The target was the cystatin domain of Cystatin J, from the jellyfish Cyanea capillata. Its site consisted of a helix, the exposed edge of a neighbouring strand, and the largely hydrophobic surface between them.

The target's sequence was: DEILLTGVEFAVDKYNSDTNSRLIATNVISATVQVVAGFKYNALIELRPRLCVQDPKTKIATCPLRMNLPTKCSF

The starting design, a minibinder of 86 residues, was: SHLIEVDLVPDRIRATKKTVTYLVTLSYRVFEVGEDPGEPPVLIDPFTITFIMTVSAADAAGKTRAARRRFRRELRRKLRKAIAAQ

Folding the sequences together gives this model.
Amino acid sequence: DEILLTGVEFAVDKYNSDTNSRLIATNVISATVQVVAGFKYNALIELRPRLCVQDPKTKIATCPLRMNLPTKCSF
Amino acid sequence: SHLIEVDLVPDRIRATKKTVTYLVTLSYRVFEVGEDPGEPPVLIDPFTITFIMTVSAADAAGKTRAARRRFRRELRRKLRKAIAAQ
Repeated sequence: DEILLTGVEFAVDKYNSDTNSRLIATNVISATVQVVAGFKYNALIELRPRLCVQDPKTKIATCPLRMNLPTKCSF
Repeated sequence: SHLIEVDLVPDRIRATKKTVTYLVTLSYRVFEVGEDPGEPPVLIDPFTITFIMTVSAADAAGKTRAARRRFRRELRRKLRKAIAAQ
């Protein structure tokens, strides 16, 4: 699981860098480890823009810098 | 919103008493989820990279937290190096 998380952090950081985006992982939808002649790690993860708090008066969202615990935005 | 599917496959291709060598494949696929329920996610960005990584047999065995941390550190280092080499 720690090895898979290292791969995930890298993939998200690379995608963000390539696309000039600031997505964070907010939910692990699935994660598997296969032990077939070695290990094969797979994860499906939901990414969202940084969590935004919508102002109820204007319906304009603001995006605080607080991050979900399972996600790191930088490596 | 986006989904990312990540595959990480550290295949052992050589092992001695002192070291283990991996052929590591990292792949990811990024999908965009539409606003309509029931619509399948649309693939927007696939990526894959493969590289060689050699670590000590102790780190490969991962029996201590320190060994596992060193393994992850080397994995991260090799990933960055491989990307920089394109």

Every structure and outcome here was computed with a structural model, so each is a plausible prediction that no experiment has checked.

At the start, the binder's first strand paired with the target's edge strand through backbone hydrogen bonds, while its sheet and second helix lay against the target's helix. Each trial mutated the parent sequence, meaning the best design so far.

Trial 1 changed the binder's Tyr28 to Gln and Ala67 to Gly, and ranked worse. Tyr28, on the second strand, had rested against the target's Ala11 and Lys14, whereas glutamine reached only Ala11. Position 67 had no lasting target contact, though glycine can loosen a helix. Either the lost ring or the added flexibility could have been responsible.

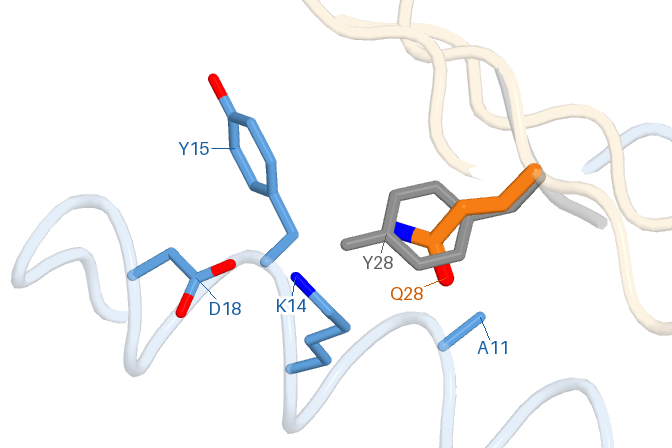
Tyr28 to Gln is shown near the target's Ala11, Lys14 and Tyr15, with the old side chain gray, the new one orange and target residues blue. Throughout, dashed lines are the polar contacts of just the one model drawn; a bond that most other predictions lack is treated as absent in the text.

Trial 2, His2 to Tyr and Leu75 to Gln, gave a poorer predicted binder. His2, on the first strand, had touched the target's Leu23, and Leu75, on the second helix, its Thr6. The variant could not be placed reliably, so its contacts were unknown, but a polar glutamine may have been costly between the two helices.

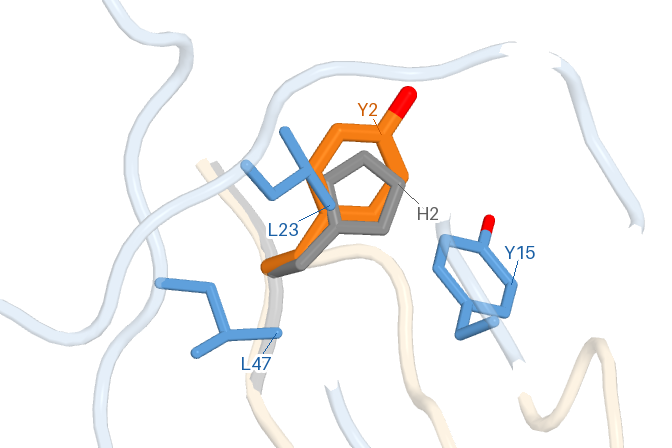
His2 to Tyr is shown beside the target's Tyr15, Leu23 and Leu47.

In trial 3, His2 to Lys, Asp7 to Arg and Tyr28 to Ile together ranked worse. These mutations added positive charge and replaced both the aspartate that hydrogen-bonded to the target's Asn42 and the ring lying on its helix. With no trustworthy structure of the complex, the cause stayed open.

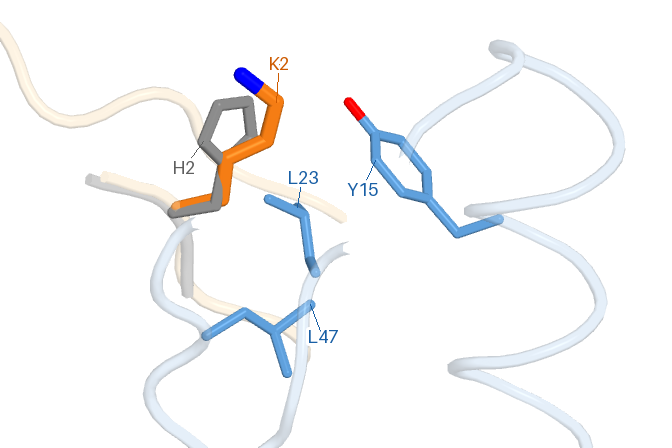
His2 to Lys appears with the target's Tyr15, Leu23 and Leu47.

Trial 4 took Ser1 to Tyr and Asp7 to Met, and the ranking hardly moved. At the tip of the first strand, tyrosine found the target's Arg48, while methionine exchanged the hydrogen bond to its Asn42 for packing against its Lys40. The binder's Glu5 also lost its bond to that asparagine, so gains and losses may have cancelled.

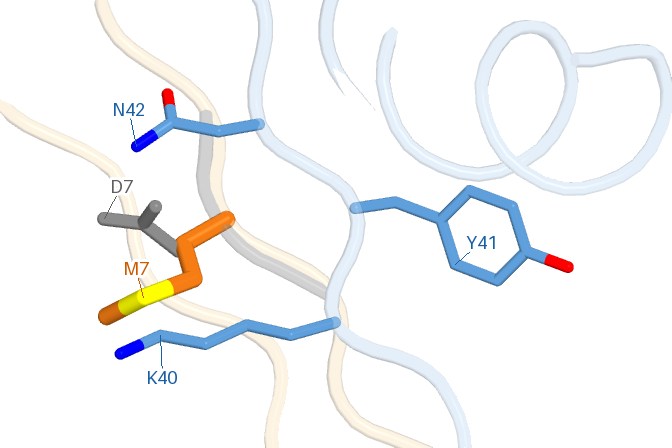
Asp7 to Met is drawn with the target's Lys40, Tyr41 and Asn42.

With Leu3 to Asn and Val6 to Trp, trial 5 was predicted to bind far more weakly. Leu3 had lain against the target's Glu46. Val6 had sat in the middle of the strand pairing, bonded by its backbone to the target's Ala43 and touching its Val8. No dependable arrangement emerged, but tryptophan was plausibly too large for that space, and asparagine is also a poorer strand former than leucine.

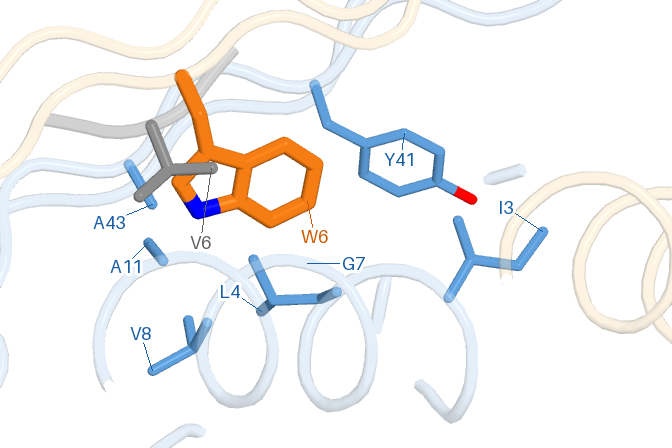
Val6 to Trp is shown among the target's Gly7, Val8, Ala11 and Ala43.

Trial 6 combined His2 to Lys with Tyr28 to Gln, and ranked worse. Lysine kept the backbone bond to the target's Leu47 but shifted from its Leu23 to its Tyr15. Glutamine again failed to reach the target's Lys14. The repetition cast suspicion on losing the ring, although that mutation was never made alone.

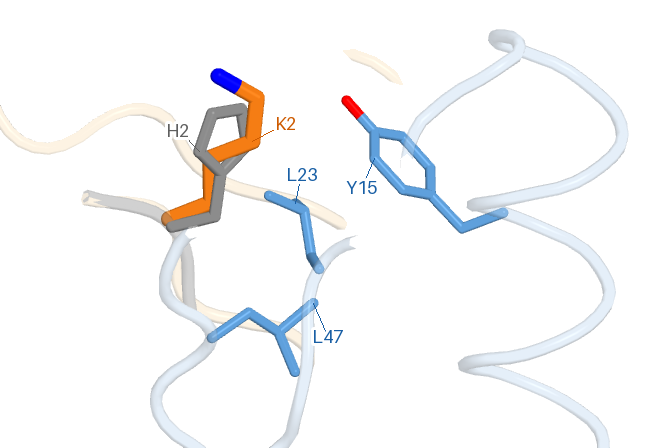
His2 to Lys is drawn near the target's Tyr15, Leu23 and Leu47.

His2 to Tyr and Val30 to Phe, in trial 7, made a poorer predicted binder. In the parent sequence, these residues met the target's Leu23 and Tyr15 respectively, at one end of the interface. Two larger rings may have crowded that corner, but the modelled complex was too uncertain to show it.

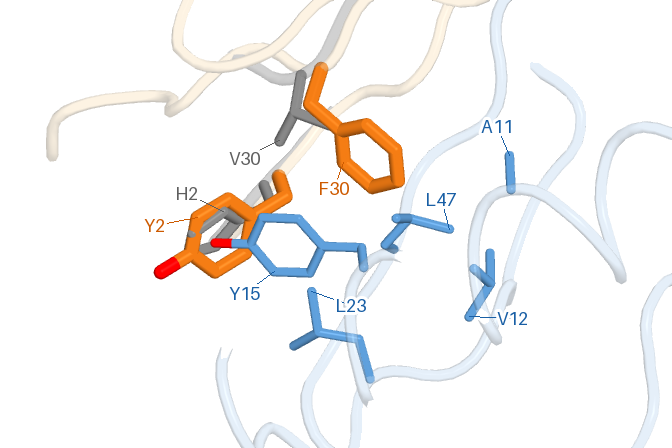
His2 to Tyr and Val30 to Phe appear with the target's Val12, Tyr15, Leu23 and Leu47.

Trial 8 changed Pro10 to Phe and Pro46 to Thr, and ranked far better. The binder's Pro10 had touched the target's Tyr41. Phenylalanine kept that contact, added the target's Ile3 and Phe39, and formed a backbone hydrogen bond with the latter. Further along, the binder's Arg12 bonded to the backbone of the target's Ala37. Proline lacks an amide hydrogen and interrupts strands, so replacing it probably let the pairing run further while the ring covered a hydrophobic patch. Position 46 stayed off the target, but threonine may have steadied the third strand, so the credit belonged to the pair. Both mutations entered the parent sequence.

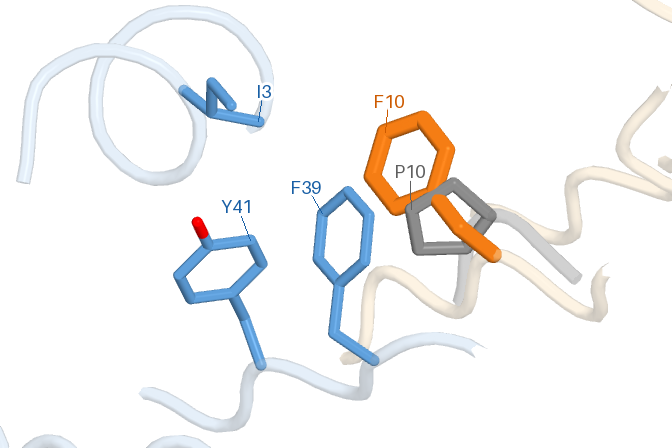
Pro10 to Phe is shown with the target's Ile3, Phe39 and Tyr41.

Trial 9, with Ile4 to Leu, Asp11 to Pro and Tyr28 to Leu, was predicted to bind far more weakly. Position 4 kept its partners, but Leu28 missed the target's Tyr15, which Tyr28 had by now reached, and the binder's Arg72 lost its salt bridge to the target's Glu2. Pro11 only grazed the target, yet may have strained the newly paired stretch of strand. The contacts did not single out a cause.

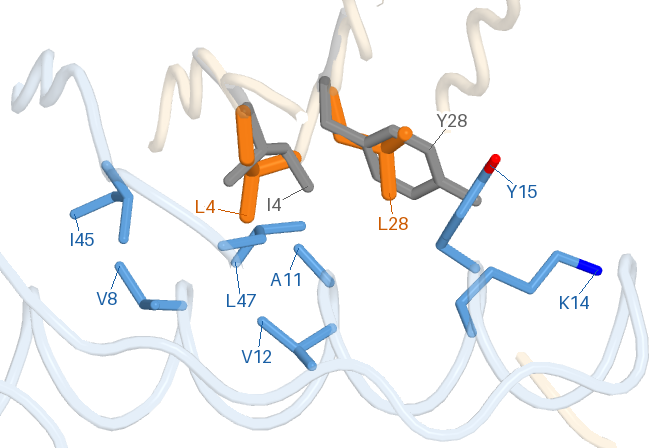
Ile4 to Leu and Tyr28 to Leu are drawn with the target's Ala11, Lys14, Tyr15, Ile45 and Leu47.

Trial 10 brought His2 to Tyr, Asp45 to Asn and Leu75 to Tyr, and ranked slightly better. Tyr2 and Asn45 kept their predecessors' contacts. Where Leu75 had touched the target's Thr6, tyrosine also lay against its Ile3 and hydrogen-bonded to the backbone of its Ile3 and Gly7. Asn45, on the third strand, removed a negative charge near the target's Asp18, perhaps easing repulsion. All three were carried forward.

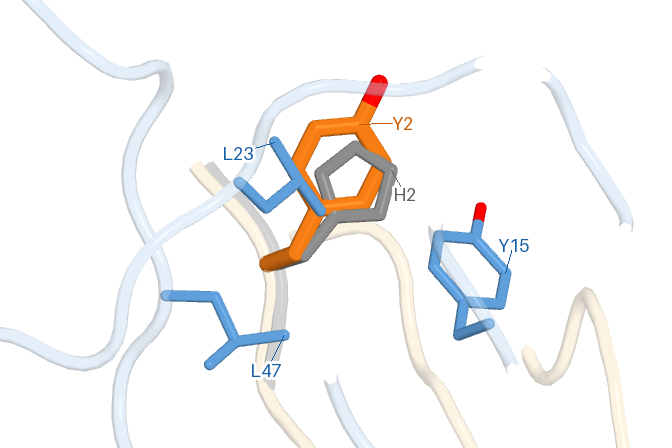
His2 to Tyr appears near the target's Tyr15, Leu23 and Leu47.

In trial 11, Val6 to Trp, Asp7 to Tyr and Tyr28 to Trp produced a much poorer predicted binder. The old residues had engaged both the target's helix and its strand, and the new ones could not be positioned with confidence. Both trials with tryptophan at position 6 fared badly, consistent with too little room beside the target's Val8.

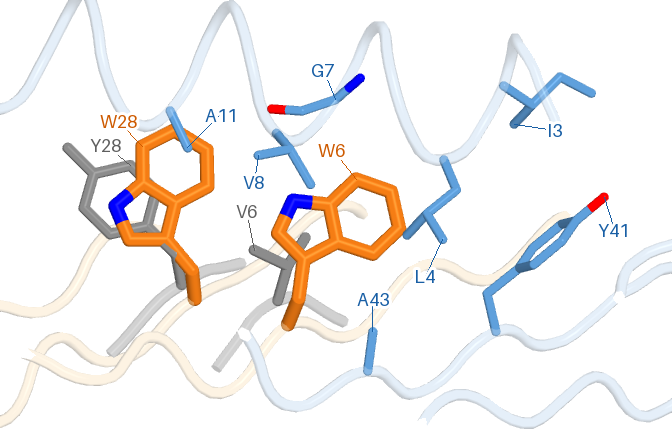
Val6 to Trp and Tyr28 to Trp are shown with the target's Gly7, Val8, Ala11 and Ala43.

Trial 12 returned Tyr2 to His and Tyr75 to Leu, added Asp7 to Phe, and ranked about the same. Histidine still met the target's Leu23, leucine gave up the hydrogen bonds to its helix, and phenylalanine leaned on its Asn42 instead of bonding to it. The two tyrosines therefore seemed dispensable, hinting that Asn45 had mattered in trial 10, without proving it.

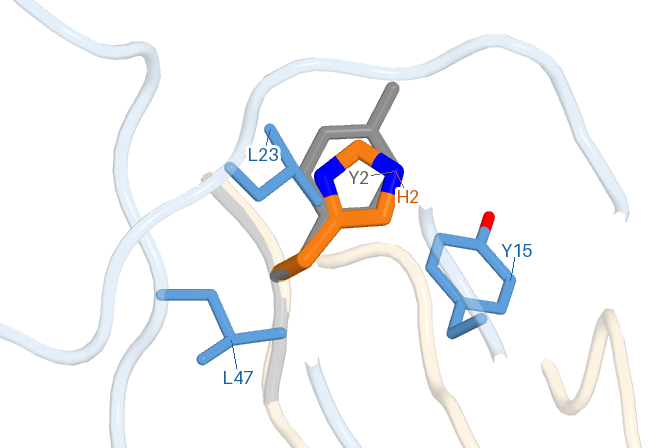
Tyr2 to His is drawn beside the target's Tyr15, Leu23 and Leu47.

Asp7 to Phe and Asp11 to Glu, in trial 13, left predicted binding essentially unchanged. Packing again replaced hydrogen bonding at the target's Asn42, and either acid at position 11 merely brushed its Ala37. Position 7 appeared to accept quite different chemistries.

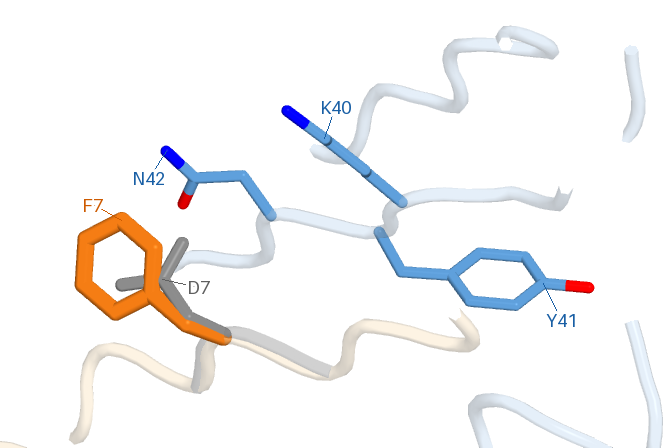
Asp7 to Phe appears with the target's Lys40, Tyr41 and Asn42.

Trial 14 changed Ile4 to Met, Leu26 to Val and Leu79 to Tyr, and ranked roughly level with the parent sequence. Methionine traded side-chain contact with the target's Ile45 for its Val12, and the shorter valine withdrew from an already marginal contact. Tyr79 stayed on the target's Phe10 and added a hydrogen bond to its backbone. This looked like repacking without net benefit.

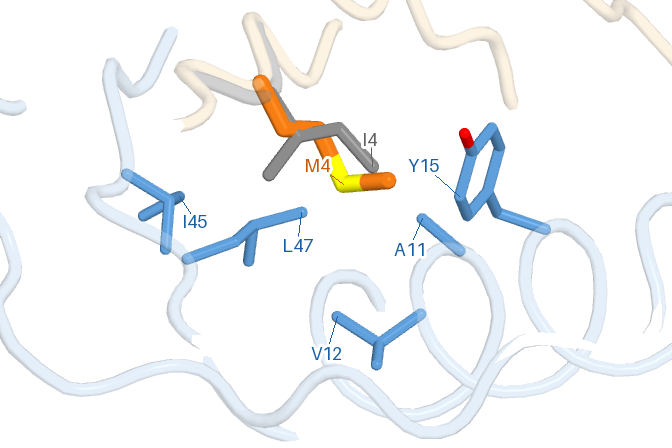
Ile4 to Met is shown among the target's Ala11, Val12, Ile45 and Leu47.

Trial 15, with Glu5 to Gln, Asp11 to Lys and Tyr75 to Leu, gave a comparable predicted binder. Glutamine lost the hydrogen bond to the target's Asn42, lysine stayed at the fringe near its Ala37, and leucine retained only its Thr6. Neither these side-chain hydrogen bonds nor the charge at position 11 seemed decisive.

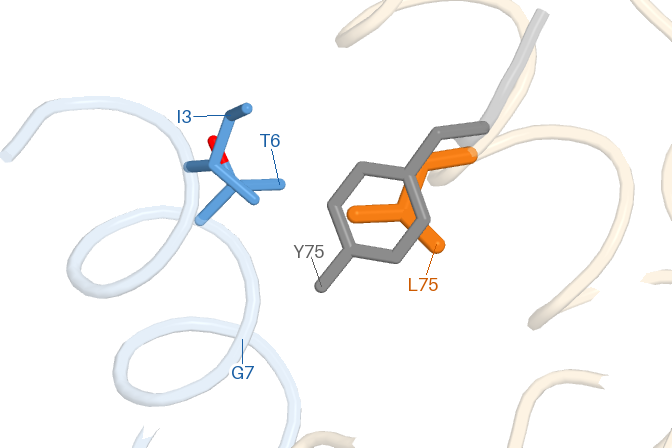
Tyr75 to Leu is drawn with the target's Ile3, Thr6 and Gly7.

In trial 16, Asp11 to Glu and Thr48 to Glu made no real difference to the ranking. Position 11 still only skimmed the target's Ala37, and position 48, on the third strand, had no stable target contact before or after.

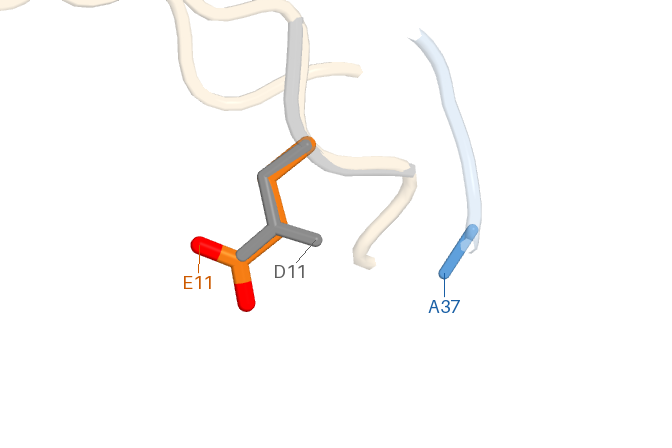
Asp11 to Glu appears beside the target's Ala37.

Trial 17 changed Ile49 to Val and Arg80 to Ala, and was predicted to bind slightly more tightly. Position 49 remained off the interface. On the second helix, Arg80 had made no lasting contact, whereas alanine settled against the target's Phe10, and the binder's Ile83 regained contact with the target's Lys14. A small nonpolar side chain may have let the helix sit closer, though the two mutations were not separated. Both were kept.

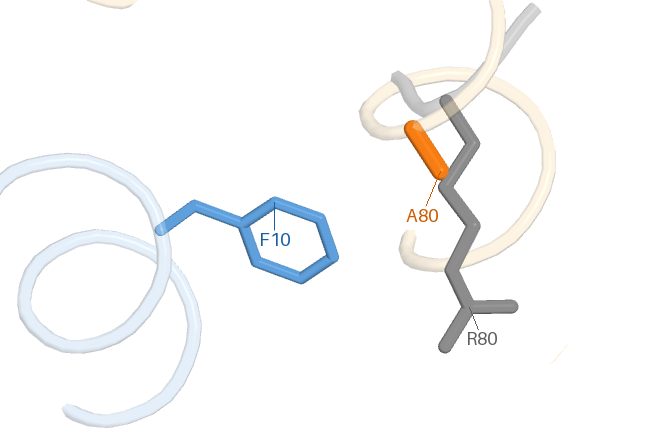
Arg80 to Ala is shown with the target's Phe10.

That design was the best overall and ranked far better than the start, with a confidently modelled interface. It carried His2 to Tyr, Pro10 to Phe, Asp45 to Asn, Pro46 to Thr, Ile49 to Val, Leu75 to Tyr and Arg80 to Ala.

Its sequence was: SYLIEVDLVFDRIRATKKTVTYLVTLSYRVFEVGEDPGEPPVLINTFTVTFIMTVSAADAAGKTRAARRRFRREYRRKLAKAIAAQ

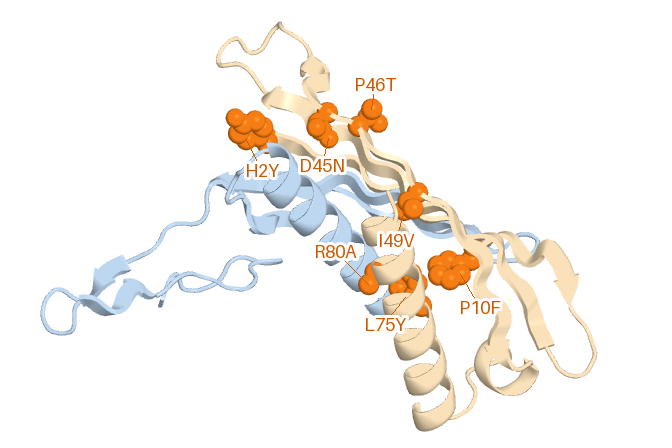
The whole final complex is shown with the target pale blue, the binder pale orange and the side chains that differ from the start as orange spheres.

For this target, the predictions favored an uninterrupted binder strand pairing with the target from its Leu47 to its Ala37. Along that strand, they favored a medium-sized hydrophobic residue at position 4, a compact valine at 6, leucine retained at 8 and phenylalanine at 10. The largest gain came when the prolines at 10 and 46 were replaced together.

Against the target's helix, the favored binder kept tyrosine at 28 and valine at 30, had a neutral asparagine at 45, accepted leucine or tyrosine at 75, and surrounded the target's Phe10 with nonpolar residues at 79, 80 and 83. Binder positions 5, 7 and 11 tolerated several substitutions. The choices to avoid, each seen only alongside other mutations, were tryptophan at 6, proline at 11, phenylalanine at 30, glutamine at 75 and the replacement of Tyr28. Overall, the predictions favored continuous backbone pairing and well-fitted hydrophobic packing over extra side-chain hydrogen bonds.